# Shaping a nanobody against EpsH

The target is EpsH from Eubacteriales, possibly a single domain of it: MIFVTLGSQKFQFNRLLKEIDRLVEEGIITDEVFAQIGYSDYKPKNYNYKEFLDREEFTSIMNKCNKVITHGGTGAIINAIKKRKKVIAIPRLIDFREHVDNHQIQIVNQFKSMGFIYAVYNTNELEHAIDRIEKFETKEYISNTEEIIESICEFIK

The starting nanobody, numbered sequentially along its chain: QVQLVESGGGSVQAGGSLRLSCAASGYNIIFAVMAWFRQAPGKGDERVAVIVPILGTTNYADSVKGRFTISQDNAKNTVYLQMNSLKPEDTALYYCASVHVTPSGKKELNWGQGTQVTVSS

Predicted structure:
């Protein structure tokens, strides 16, 4: 199951919801999808959604899923990482009026470089990210953490 | 400016305890891997303990397992090394190091000046 969460920000993220809808319709996403769409006005046609979830609903869905597609919010990303989910993160962009600025790009860059998420900067890359994260994410996660640790050890020597 | 500042070193008799602190500034430790190292007189550097603050995962050198504990306080942007059952061979300069990830996604290495720990019989 894939849990899509856009957070509680008062901005649209229809660009992401539409691409997910296309991928489900085309049979590229075969997992069950549930989306918390927040303030976005696009209503998915091919997957279940709710505007907002209470704490118990959110926890229940997060526990059921194994993959999370989310925005570039620090809290959303940390929550999914701590629950050991496979995470794809897409930053909200000012060019699409999804936020007041592009600060989420920086957040996504930081988590990507730590090896904790798969970063998608343009929604046309989402299909590839879904395929990649299923096949290898667990091994790359562990390897990236160990490489960071080894970098500290080598530099200090 | 990025800075790591160690504190809590000192002299203690064998069997005693000390708690070291490493306060980070200029970045949030959730975007870093943090480590304690030590340098004993006439010896090379030894990695003592490592923490990945975002996950809370830890790793220890065999020589300190069961006696030393690395921990974090994210609100204070600080990591700690609790050292129990200290031995004379634990005498060293203890310093913290980090590799943190910048907002542009680059990795930067930093280390502190260290704090002296002396364990006497």
């Amino acid at each position: 199951m894939i849990f899509v969460t856009l957070g509680s920000q008062k901005f649209q993220f229809n660009r992401l919801l539409k691409e997910i809808d296309r991928l489900v319709e085309e049979g590229i996403i075969t997992d069950e999808v549930f989306a918390q769409i927040g303030y976005s006005d696009y209503k998915p046609k091919n997957y279940n959604y709710k505007e907002f979830l209470d704490r118990e609903e959110f926890t229940s869905i997060m526990n059921k899923c194994n993959k999370v597609i989310t925005h570039g919010g620090t809290g959303a990303i940390i929550n999914a990482i701590k629950k050991r989910k496979k995470v794809i993160a897409i930053p909200r962009l000012i060019d699409f009026r999804e936020h007041v600025d592009n600060h989420q790009i920086q957040i996504v860059n930081q988590f990507k470089s730590m090896g904790f998420i798969y970063a998608v900067y343009n929604t046309n890359e989402l299909e590839h990210a879904i395929d990649r994260i299923e096949k290898f994410e667990t091994k790359e996660y562990i390897s990236n953490t160990e490489e960071i640790i080894e970098s500290i050890c080598e530099f200090i020597k | 400016q990025v800075q790591l500042v160690e504190s809590g070193g000192g002299s203690v008799q064998a069997g005693g305890s000390l708690r070291l602190s490493c306060a980070a500034s200029g970045y949030n430790i959730i975007f870093a891997v943090m480590a304690w190292f030590r340098q004993a007189p006439g010896k090379g550097d030894e990695r003592v303990a490592v923490i990945v603050p975002i996950l809370g995962t830890t790793n220890y050198a065999d020589s300190v397992k069961g006696r030393f504990t690395i921990s974090q306080d994210n609100a204070k942007n600080t990591v700690y090394l609790q050292m129990n059952s200290l031995k004379p061979e634990d005498t060293a300069l203890y310093y913290c190091a980090s590799v943190h990830v910048t907002p542009s996604g680059k990795k930067e290495l930093n280390w502190g000046q260290g704090t002296q720990v002396t364990v006497s019989s």

Every structure and outcome here is a computer prediction, with nothing measured in a lab.

## The CDR3 and CDR2 loops

The first design makes one mutation in the nanobody's CDR3 loop, p.Lys107Ile. The original lysine only grazes the target's Ser113 and Ile148. Computed binding goes down, and the starting sequence remains the incumbent, the best design so far. The variant has no reliable predicted pose, and the lysine's faint contacts do not explain the loss.

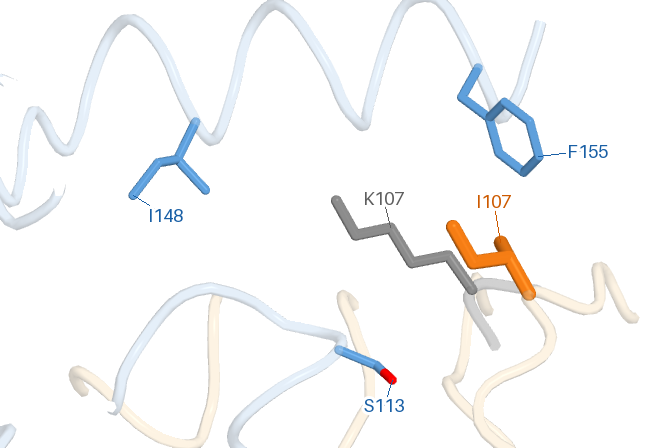
The p.Lys107Ile site, with the old side chain in gray, the new one in orange, and target residues Ser113, Ile148 and Phe155 in blue. Each close-up shows one of several predicted models, with close polar atoms joined by dashes; the text counts only contacts that most of the models share.

Next, p.Lys107Ile is combined with p.Leu55Phe and p.Lys106Ser. In CDR2, Leu55 rests against the target's Phe116, while Lys106 in CDR3 has no consistent partner. This design ranks far lower than the incumbent. It cannot be placed on EpsH with confidence. A phenylalanine may be too bulky at position 55, but neither added mutation is tested alone.

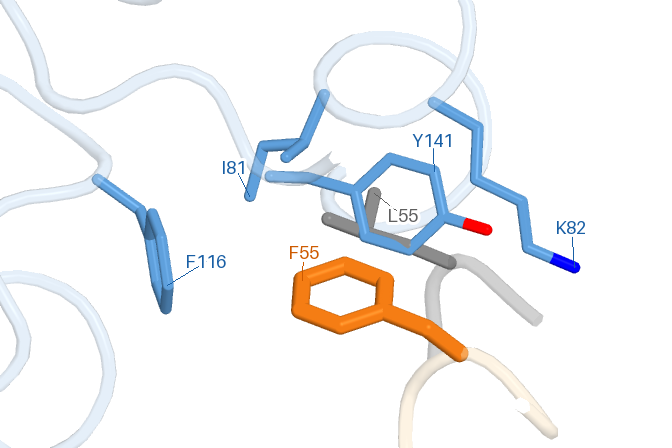
A close view of p.Leu55Phe with target residues Ile81, Lys82, Phe116 and Tyr141.

Another design brings together p.Val52Thr, p.Ala97Gln and p.Thr102Gly. Val52 in CDR2 leans on the target's Thr145. In CDR3, Ala97 brushes target Ile152 and Ile156, and Thr102 brushes target Gln110. The set is predicted to be harmful, and no clear pose emerges. Extra polarity near a greasy helix could be responsible, as could a floppier loop.

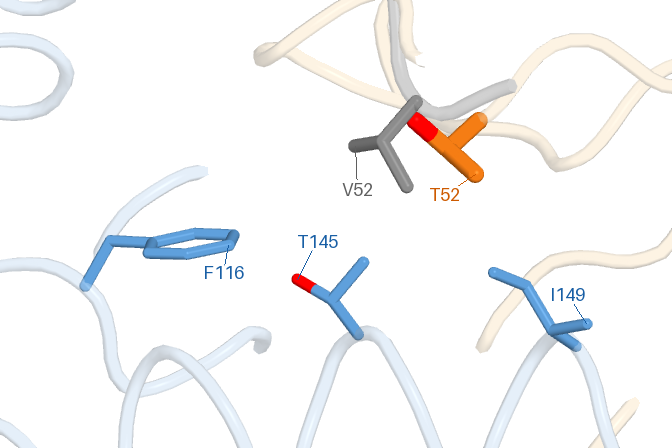
The p.Val52Thr mutation beside the target's Phe116, Thr145 and Ile149.

The pair p.Leu55Ile and p.Leu109Arg changes both loops. Leu55 lies on the target's Phe116, and Leu109 in CDR3 sits against target Ile152 and Phe155. Computed binding goes up, and both mutations enter the incumbent. Ile55 keeps the leucine's partner, while Arg109 stays on Phe155 and forms a hydrogen bond to the target's Ser151. Either that rearrangement or isoleucine's different branching could account for the gain.

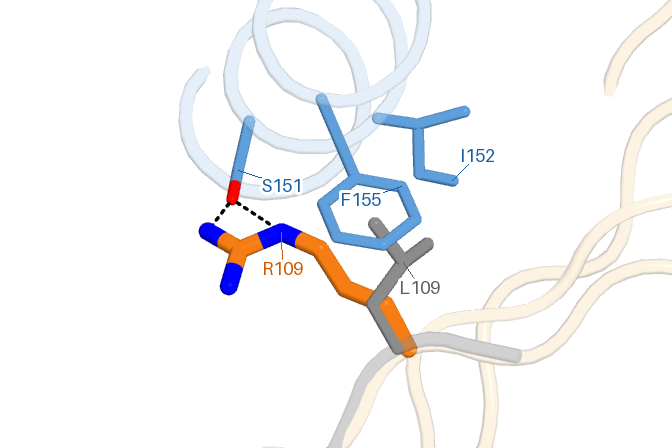
The p.Leu109Arg mutation with EpsH residues Ser151, Ile152 and Phe155.

Then p.Arg109Val replaces that arginine, with its hold on target Ser151 and Phe155, by a short hydrophobic residue. The design ranks about level, so the incumbent keeps arginine. Val109 still meets Phe155 without the hydrogen bond, and the nanobody's Thr57 settles against target Thr145. The bond to Ser151 therefore looks dispensable, although the new contact might be compensating.

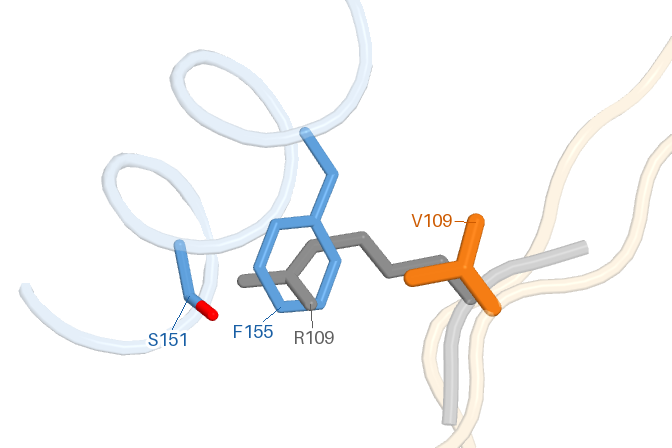
The p.Arg109Val site alongside the target's Ser151 and Phe155.

## CDR1, CDR2 and the surface around target Phe116

The following design carries p.Met34Phe, p.Ile54Ala and p.Arg109Glu. Met34 in CDR1 makes no lasting contact, Ile54 in CDR2 nestles against target Ile78, Phe111 and Phe116, and Arg109 engages target Ser151 and Phe155. It scores above the incumbent, and all three mutations are kept.

Phe34 now grazes target Ile152, Ala54 only skims its patch, and Glu109 retains the Phe155 contact despite the reversed charge. The nanobody's Ile55 gains target Ile81 and Lys82, and its Pro103 gains a backbone hydrogen bond to target Asn109, while its Phe31 loses target Met114. A smaller residue at 54 may let the loops reseat, but the credit cannot be divided.

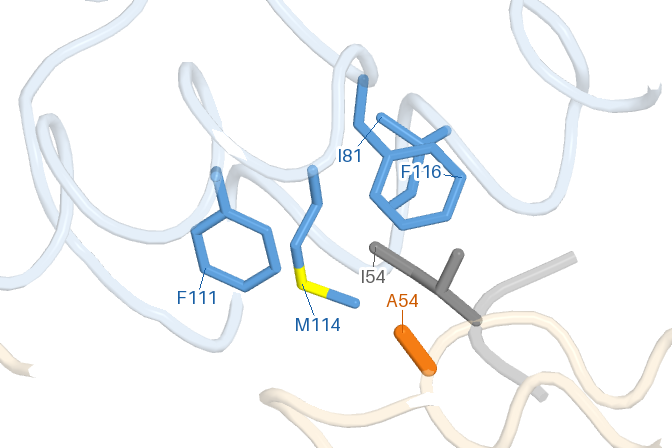
The p.Ile54Ala mutation among target residues Ile81, Phe111, Met114 and Phe116.

With p.Phe31His and p.Ile55Gln, two hydrophobic side chains turn polar. Phe31 in CDR1 lies against target Gln110 and Phe111, and Ile55 against target Ile81, Lys82 and Phe116. Computed binding drops steeply, leaving no dependable pose. Polar groups are costly to bury without hydrogen-bond partners, which may be the trouble at either site.

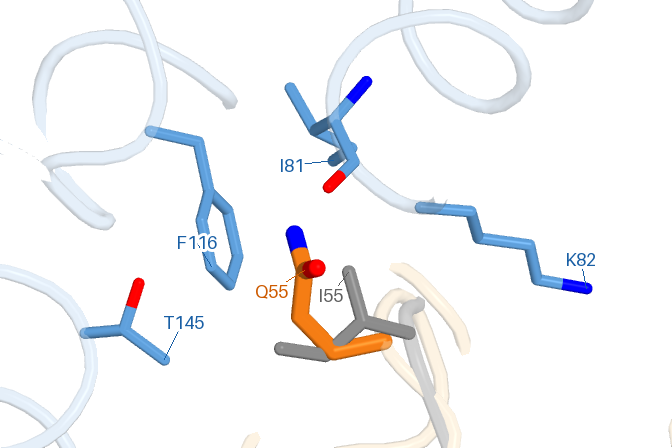
The p.Ile55Gln variant laid onto the incumbent's pose, with target Ile81, Lys82, Phe116 and Thr145.

## CDR3 and the helix around target Gln110

At the base of CDR3, p.Ser98Phe replaces a serine that only just reaches the target's Ile152. The mutation is predicted to be very harmful. The complex is too uncertain to read, but a plausible inference is that the large ring crowds the loop's base or changes its shape.

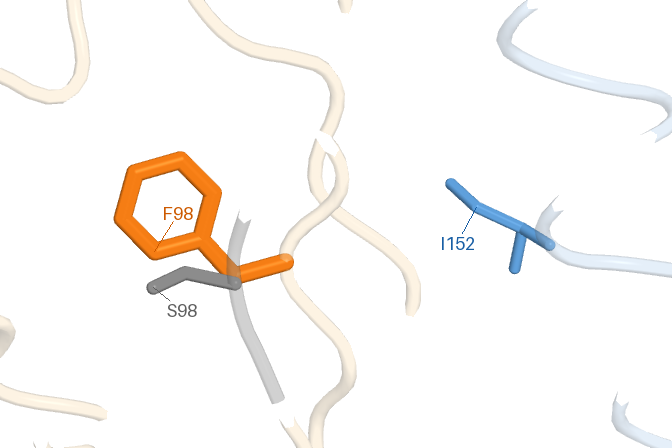
The p.Ser98Phe mutation next to the target's Ile152.

Further along the loop come p.Val101Gln, p.Gly105Asn and p.Lys107Trp. Val101 makes a backbone hydrogen bond to target Gln110 and fits against that residue, Ser113 and Met114. Gly105 has a backbone hydrogen bond to target Ser113, which Lys107 lightly touches. The design scores far below the incumbent and has no settled pose. All three replacements are larger, so they may keep the loop's backbone from approaching the helix.

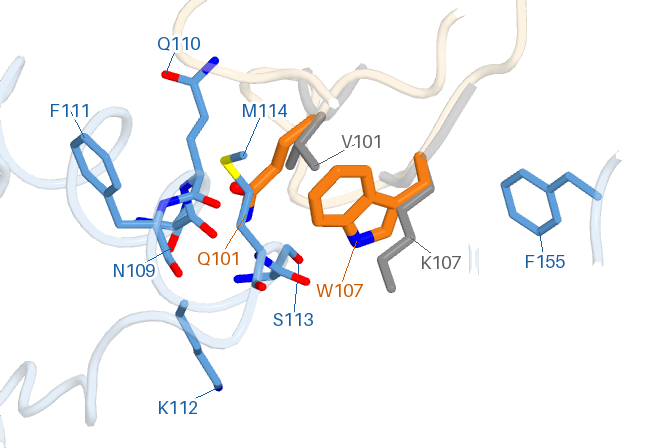
The p.Val101Gln and p.Lys107Trp mutations overlaid on the incumbent's pose, with target residues including Gln110, Ser113, Met114 and Phe155.

Two tyrosines arrive with p.Phe31Tyr and p.Gly105Tyr. The old phenylalanine contacts target Gln110 and Phe111, and the glycine bonds to target Ser113. Computed binding falls sharply, and the nanobody's placement becomes uncertain. Glycine allows backbone angles that other residues resist, so its loss is one suspect; the added hydroxyl at 31 is another.

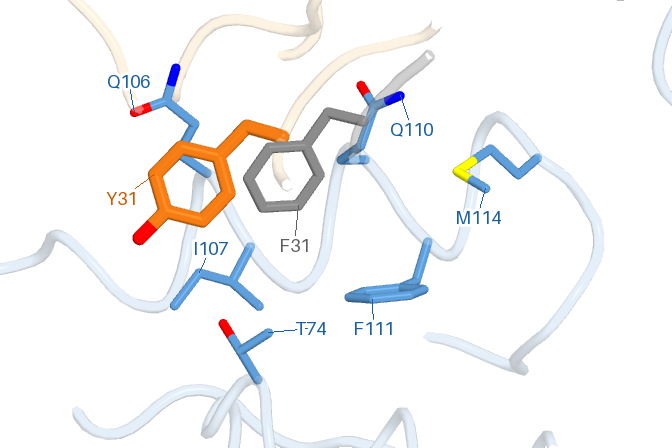
The p.Phe31Tyr site with target Thr74, Gln106, Ile107, Gln110, Phe111 and Met114.

The next pairing is p.Ser98Glu with p.Pro103Gly. Ser98 grazes target Ile152, while Pro103 rests on target Gln106 and makes its backbone bond to target Asn109. This design ranks lower. Glu98 finds no stable partner, and Gly103 keeps the hydrogen bond but loses the Gln106 contact. Proline's packing and stiffness may be missed, or the glutamate may sit poorly at the loop's base.

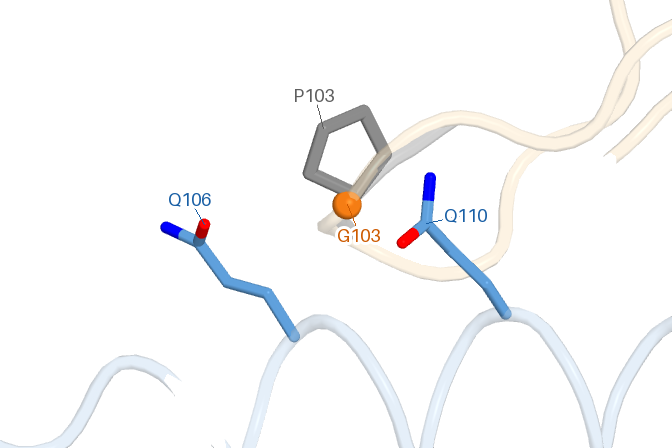
The p.Pro103Gly mutation facing the target's Gln106 and Gln110.

Another design combines p.Ala32Leu, p.Pro103Tyr and p.Ser104His. Pro103 engages target Gln106 and Asn109, its neighbor Ser104 brushes Asn109, and Ala32 in CDR1 brushes target Met114. The combination is predicted to be strongly harmful. With no trustworthy pose to inspect, crowding from the bigger side chains is only a guess.

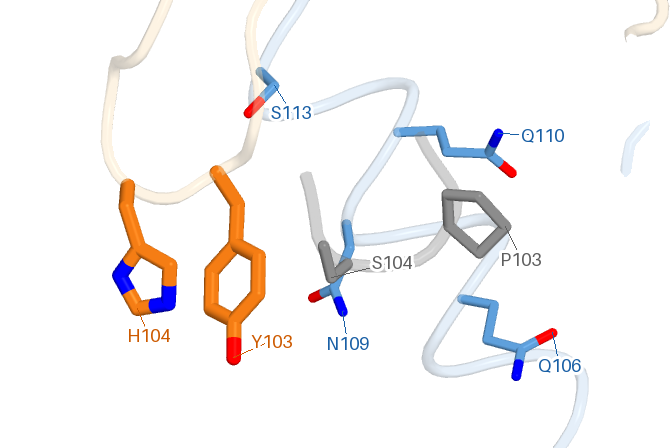
The p.Pro103Tyr and p.Ser104His mutations placed on the incumbent's pose, with target Gln106, Asn109, Gln110 and Ser113.

## CDR1 and the tip of CDR3

In CDR1, p.Ile30Val shortens a side chain in glancing contact with target Thr74, Ile78 and Met114. Computed binding is essentially unchanged, and the incumbent keeps isoleucine. Val30 sits against Ile78, suggesting that either branched hydrophobic residue serves here.

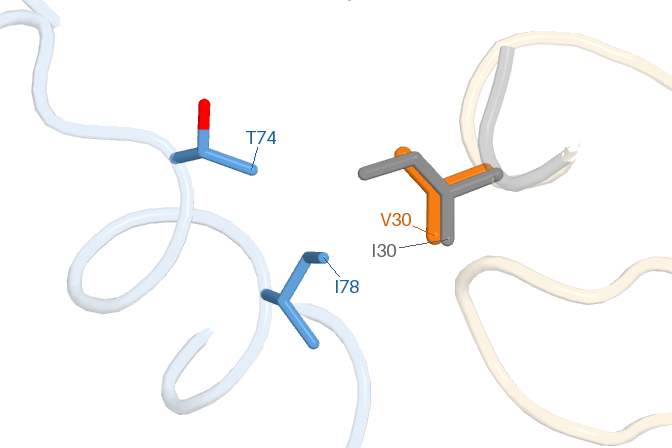
The p.Ile30Val mutation near EpsH residues Thr74 and Ile78.

Then come p.Phe31Leu, p.Phe34Asn and p.Pro103Leu. On the target, Phe31 meets Gln110 and Phe111, Phe34 skims Ile152, and Pro103 holds Gln106 and Asn109. The design ranks much lower and yields no convincing pose. Besides altering two contact residues, it puts a polar group at 34, a position that usually points into a nanobody's core. Any of the three could be responsible.

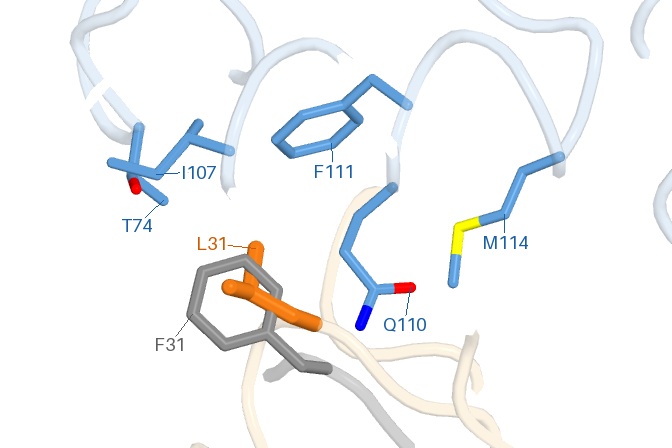
The p.Phe31Leu site with the target's Thr74, Ile107, Gln110, Phe111 and Met114.

On its own, p.Val101Ser replaces the CDR3 valine that bonds to target Gln110 through the backbone and lies against Gln110, Ser113 and Met114. It is predicted to be harmless, without displacing the incumbent. Ser101 keeps the backbone bond, still touches Gln110 and Met114, and adds hydrogen bonds to Ser113 and the Gln110 backbone. However, the nanobody's Gly105 loses its bond to Ser113, and its Ile55 leaves target Phe116. The gains and losses may simply cancel.

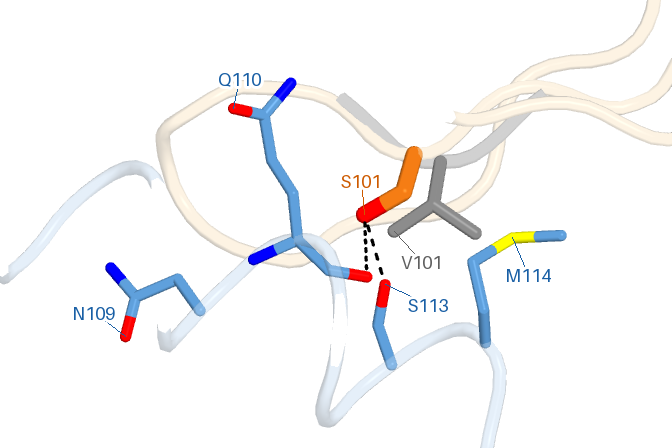
The p.Val101Ser mutation with target residues Asn109, Gln110, Ser113 and Met114.

Nearby, p.Ser104Ala removes the hydroxyl from a serine in light contact with target Asn109. The design scores about even with the incumbent, so serine stays. Ala104 touches Asn109 just as lightly, which implies that the hydroxyl contributes little.

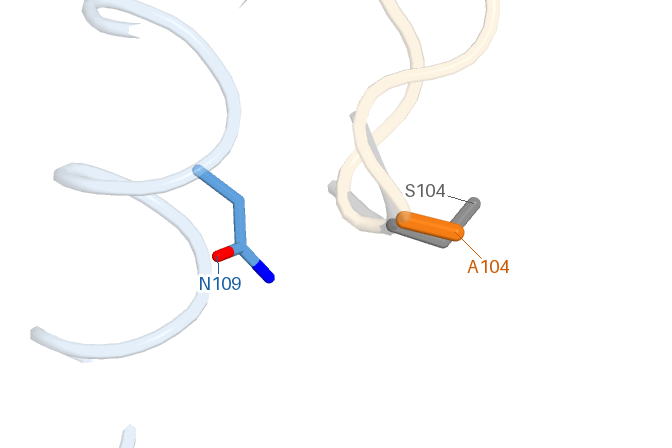
The p.Ser104Ala mutation beside the target's Asn109.

## CDR2 near target Thr145

Back in CDR2, p.Thr57Asp changes a threonine that has no regular target contact in the incumbent. Computed binding goes up, and the aspartate is carried forward. Asp57 forms a salt bridge with Arg84 in a target loop, and both hydrogen-bonds to and rests against target Thr145. As the only mutation, it earns the credit, probably because its carboxylate can serve a positive charge and a hydrogen-bond donor at once.

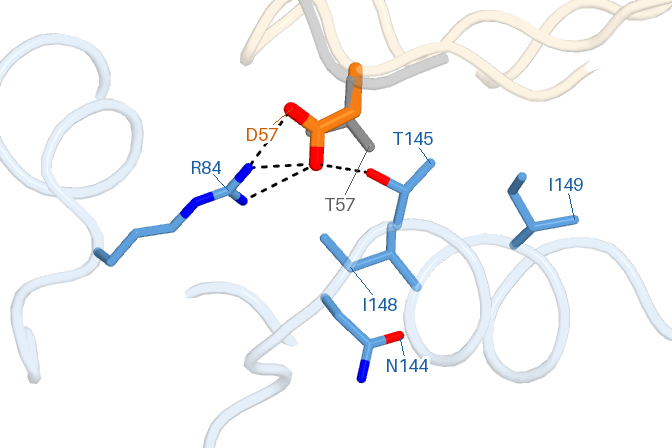
The p.Thr57Asp mutation with target Arg84, Asn144, Thr145, Ile148 and Ile149.

The pair p.Asp57Ser and p.Lys107Gly removes two charges. Asp57 engages target Arg84 and Thr145, while Lys107 in CDR3 grazes target Ser113, Ser151 and Phe155. The design scores below the incumbent. Ser57 has no salt bridge and scarcely reaches Thr145, Gly107 has no persistent partner, and the nanobody's Ile55 slips off target Lys82. Losing the salt bridge is a likely cause, though the lysine may matter too, since replacing it with isoleucine also lowers computed binding.

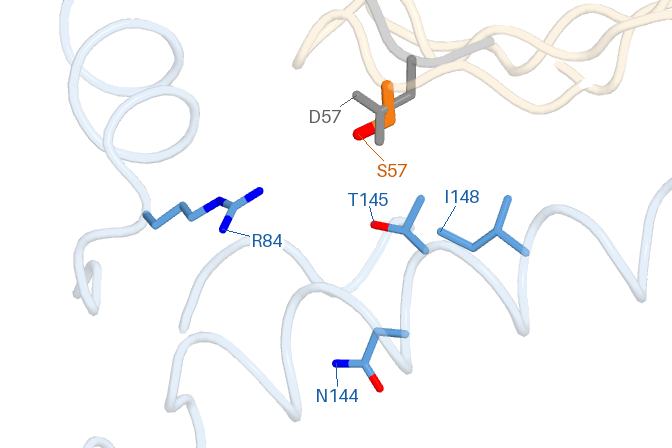
The p.Asp57Ser site alongside target Arg84, Asn144, Thr145 and Ile148.

## The whole interface

The best design overall carries p.Met34Phe, p.Ile54Ala, p.Leu55Ile, p.Thr57Asp and p.Leu109Glu relative to the start. It ranks far higher than the starting nanobody, and its interface is predicted with moderate confidence.

Its sequence is: QVQLVESGGGSVQAGGSLRLSCAASGYNIIFAVFAWFRQAPGKGDERVAVIVPAIGDTNYADSVKGRFTISQDNAKNTVYLQMNSLKPEDTALYYCASVHVTPSGKKEENWGQGTQVTVSS

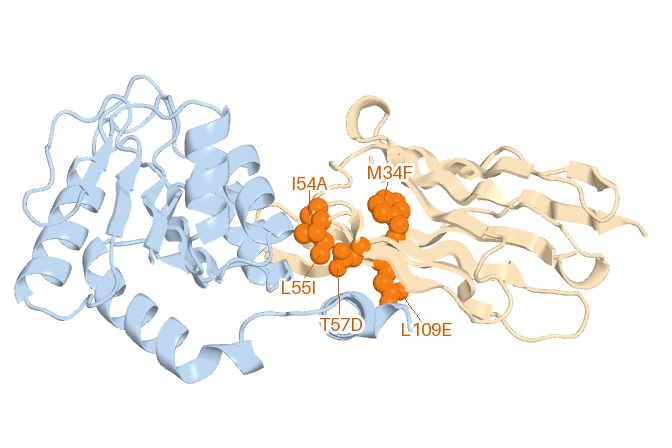
The final complex, with EpsH in pale blue, the nanobody in pale orange, and side chains that differ from the start as orange spheres.

Against EpsH, the predictions favor a largely hydrophobic binding face with a few well-placed polar contacts. The nanobody's Val33, Phe37, Val50, Val52 and Val99 cover the target helix bearing Ile148, Ile149, Ile152, Phe155 and Ile156, although most of these nanobody positions go untested. Position 109 is more permissive, since arginine, valine and glutamate all reach target Phe155.

In CDR2, the clearest preference is aspartate at 57, facing target Arg84 and Thr145. Isoleucine at 55 suits target Ile81, Lys82 and Phe116, with a small alanine beside it at 54. Both come from grouped mutations, as does Phe34 in CDR1, so their individual value is uncertain.

Along the target helix from Gln106 to Met114, the predictions favor keeping the nanobody's Phe31 and a CDR3 that can make backbone hydrogen bonds: compact valine or serine at 101, proline at 103 and glycine at 105. Every design that replaces Phe31, Pro103 or Gly105 ranks lower, though always with other mutations present.

The changes to avoid, on these predictions, are added bulk in CDR3, especially at 98, and probably polar replacements at 31 and 55. Faint contact is no guarantee that a position is free to change: the nanobody's Ile30 and Ser104 accept gentle swaps, but replacing Ser98 or Lys107 with a hydrophobic residue lowers computed binding.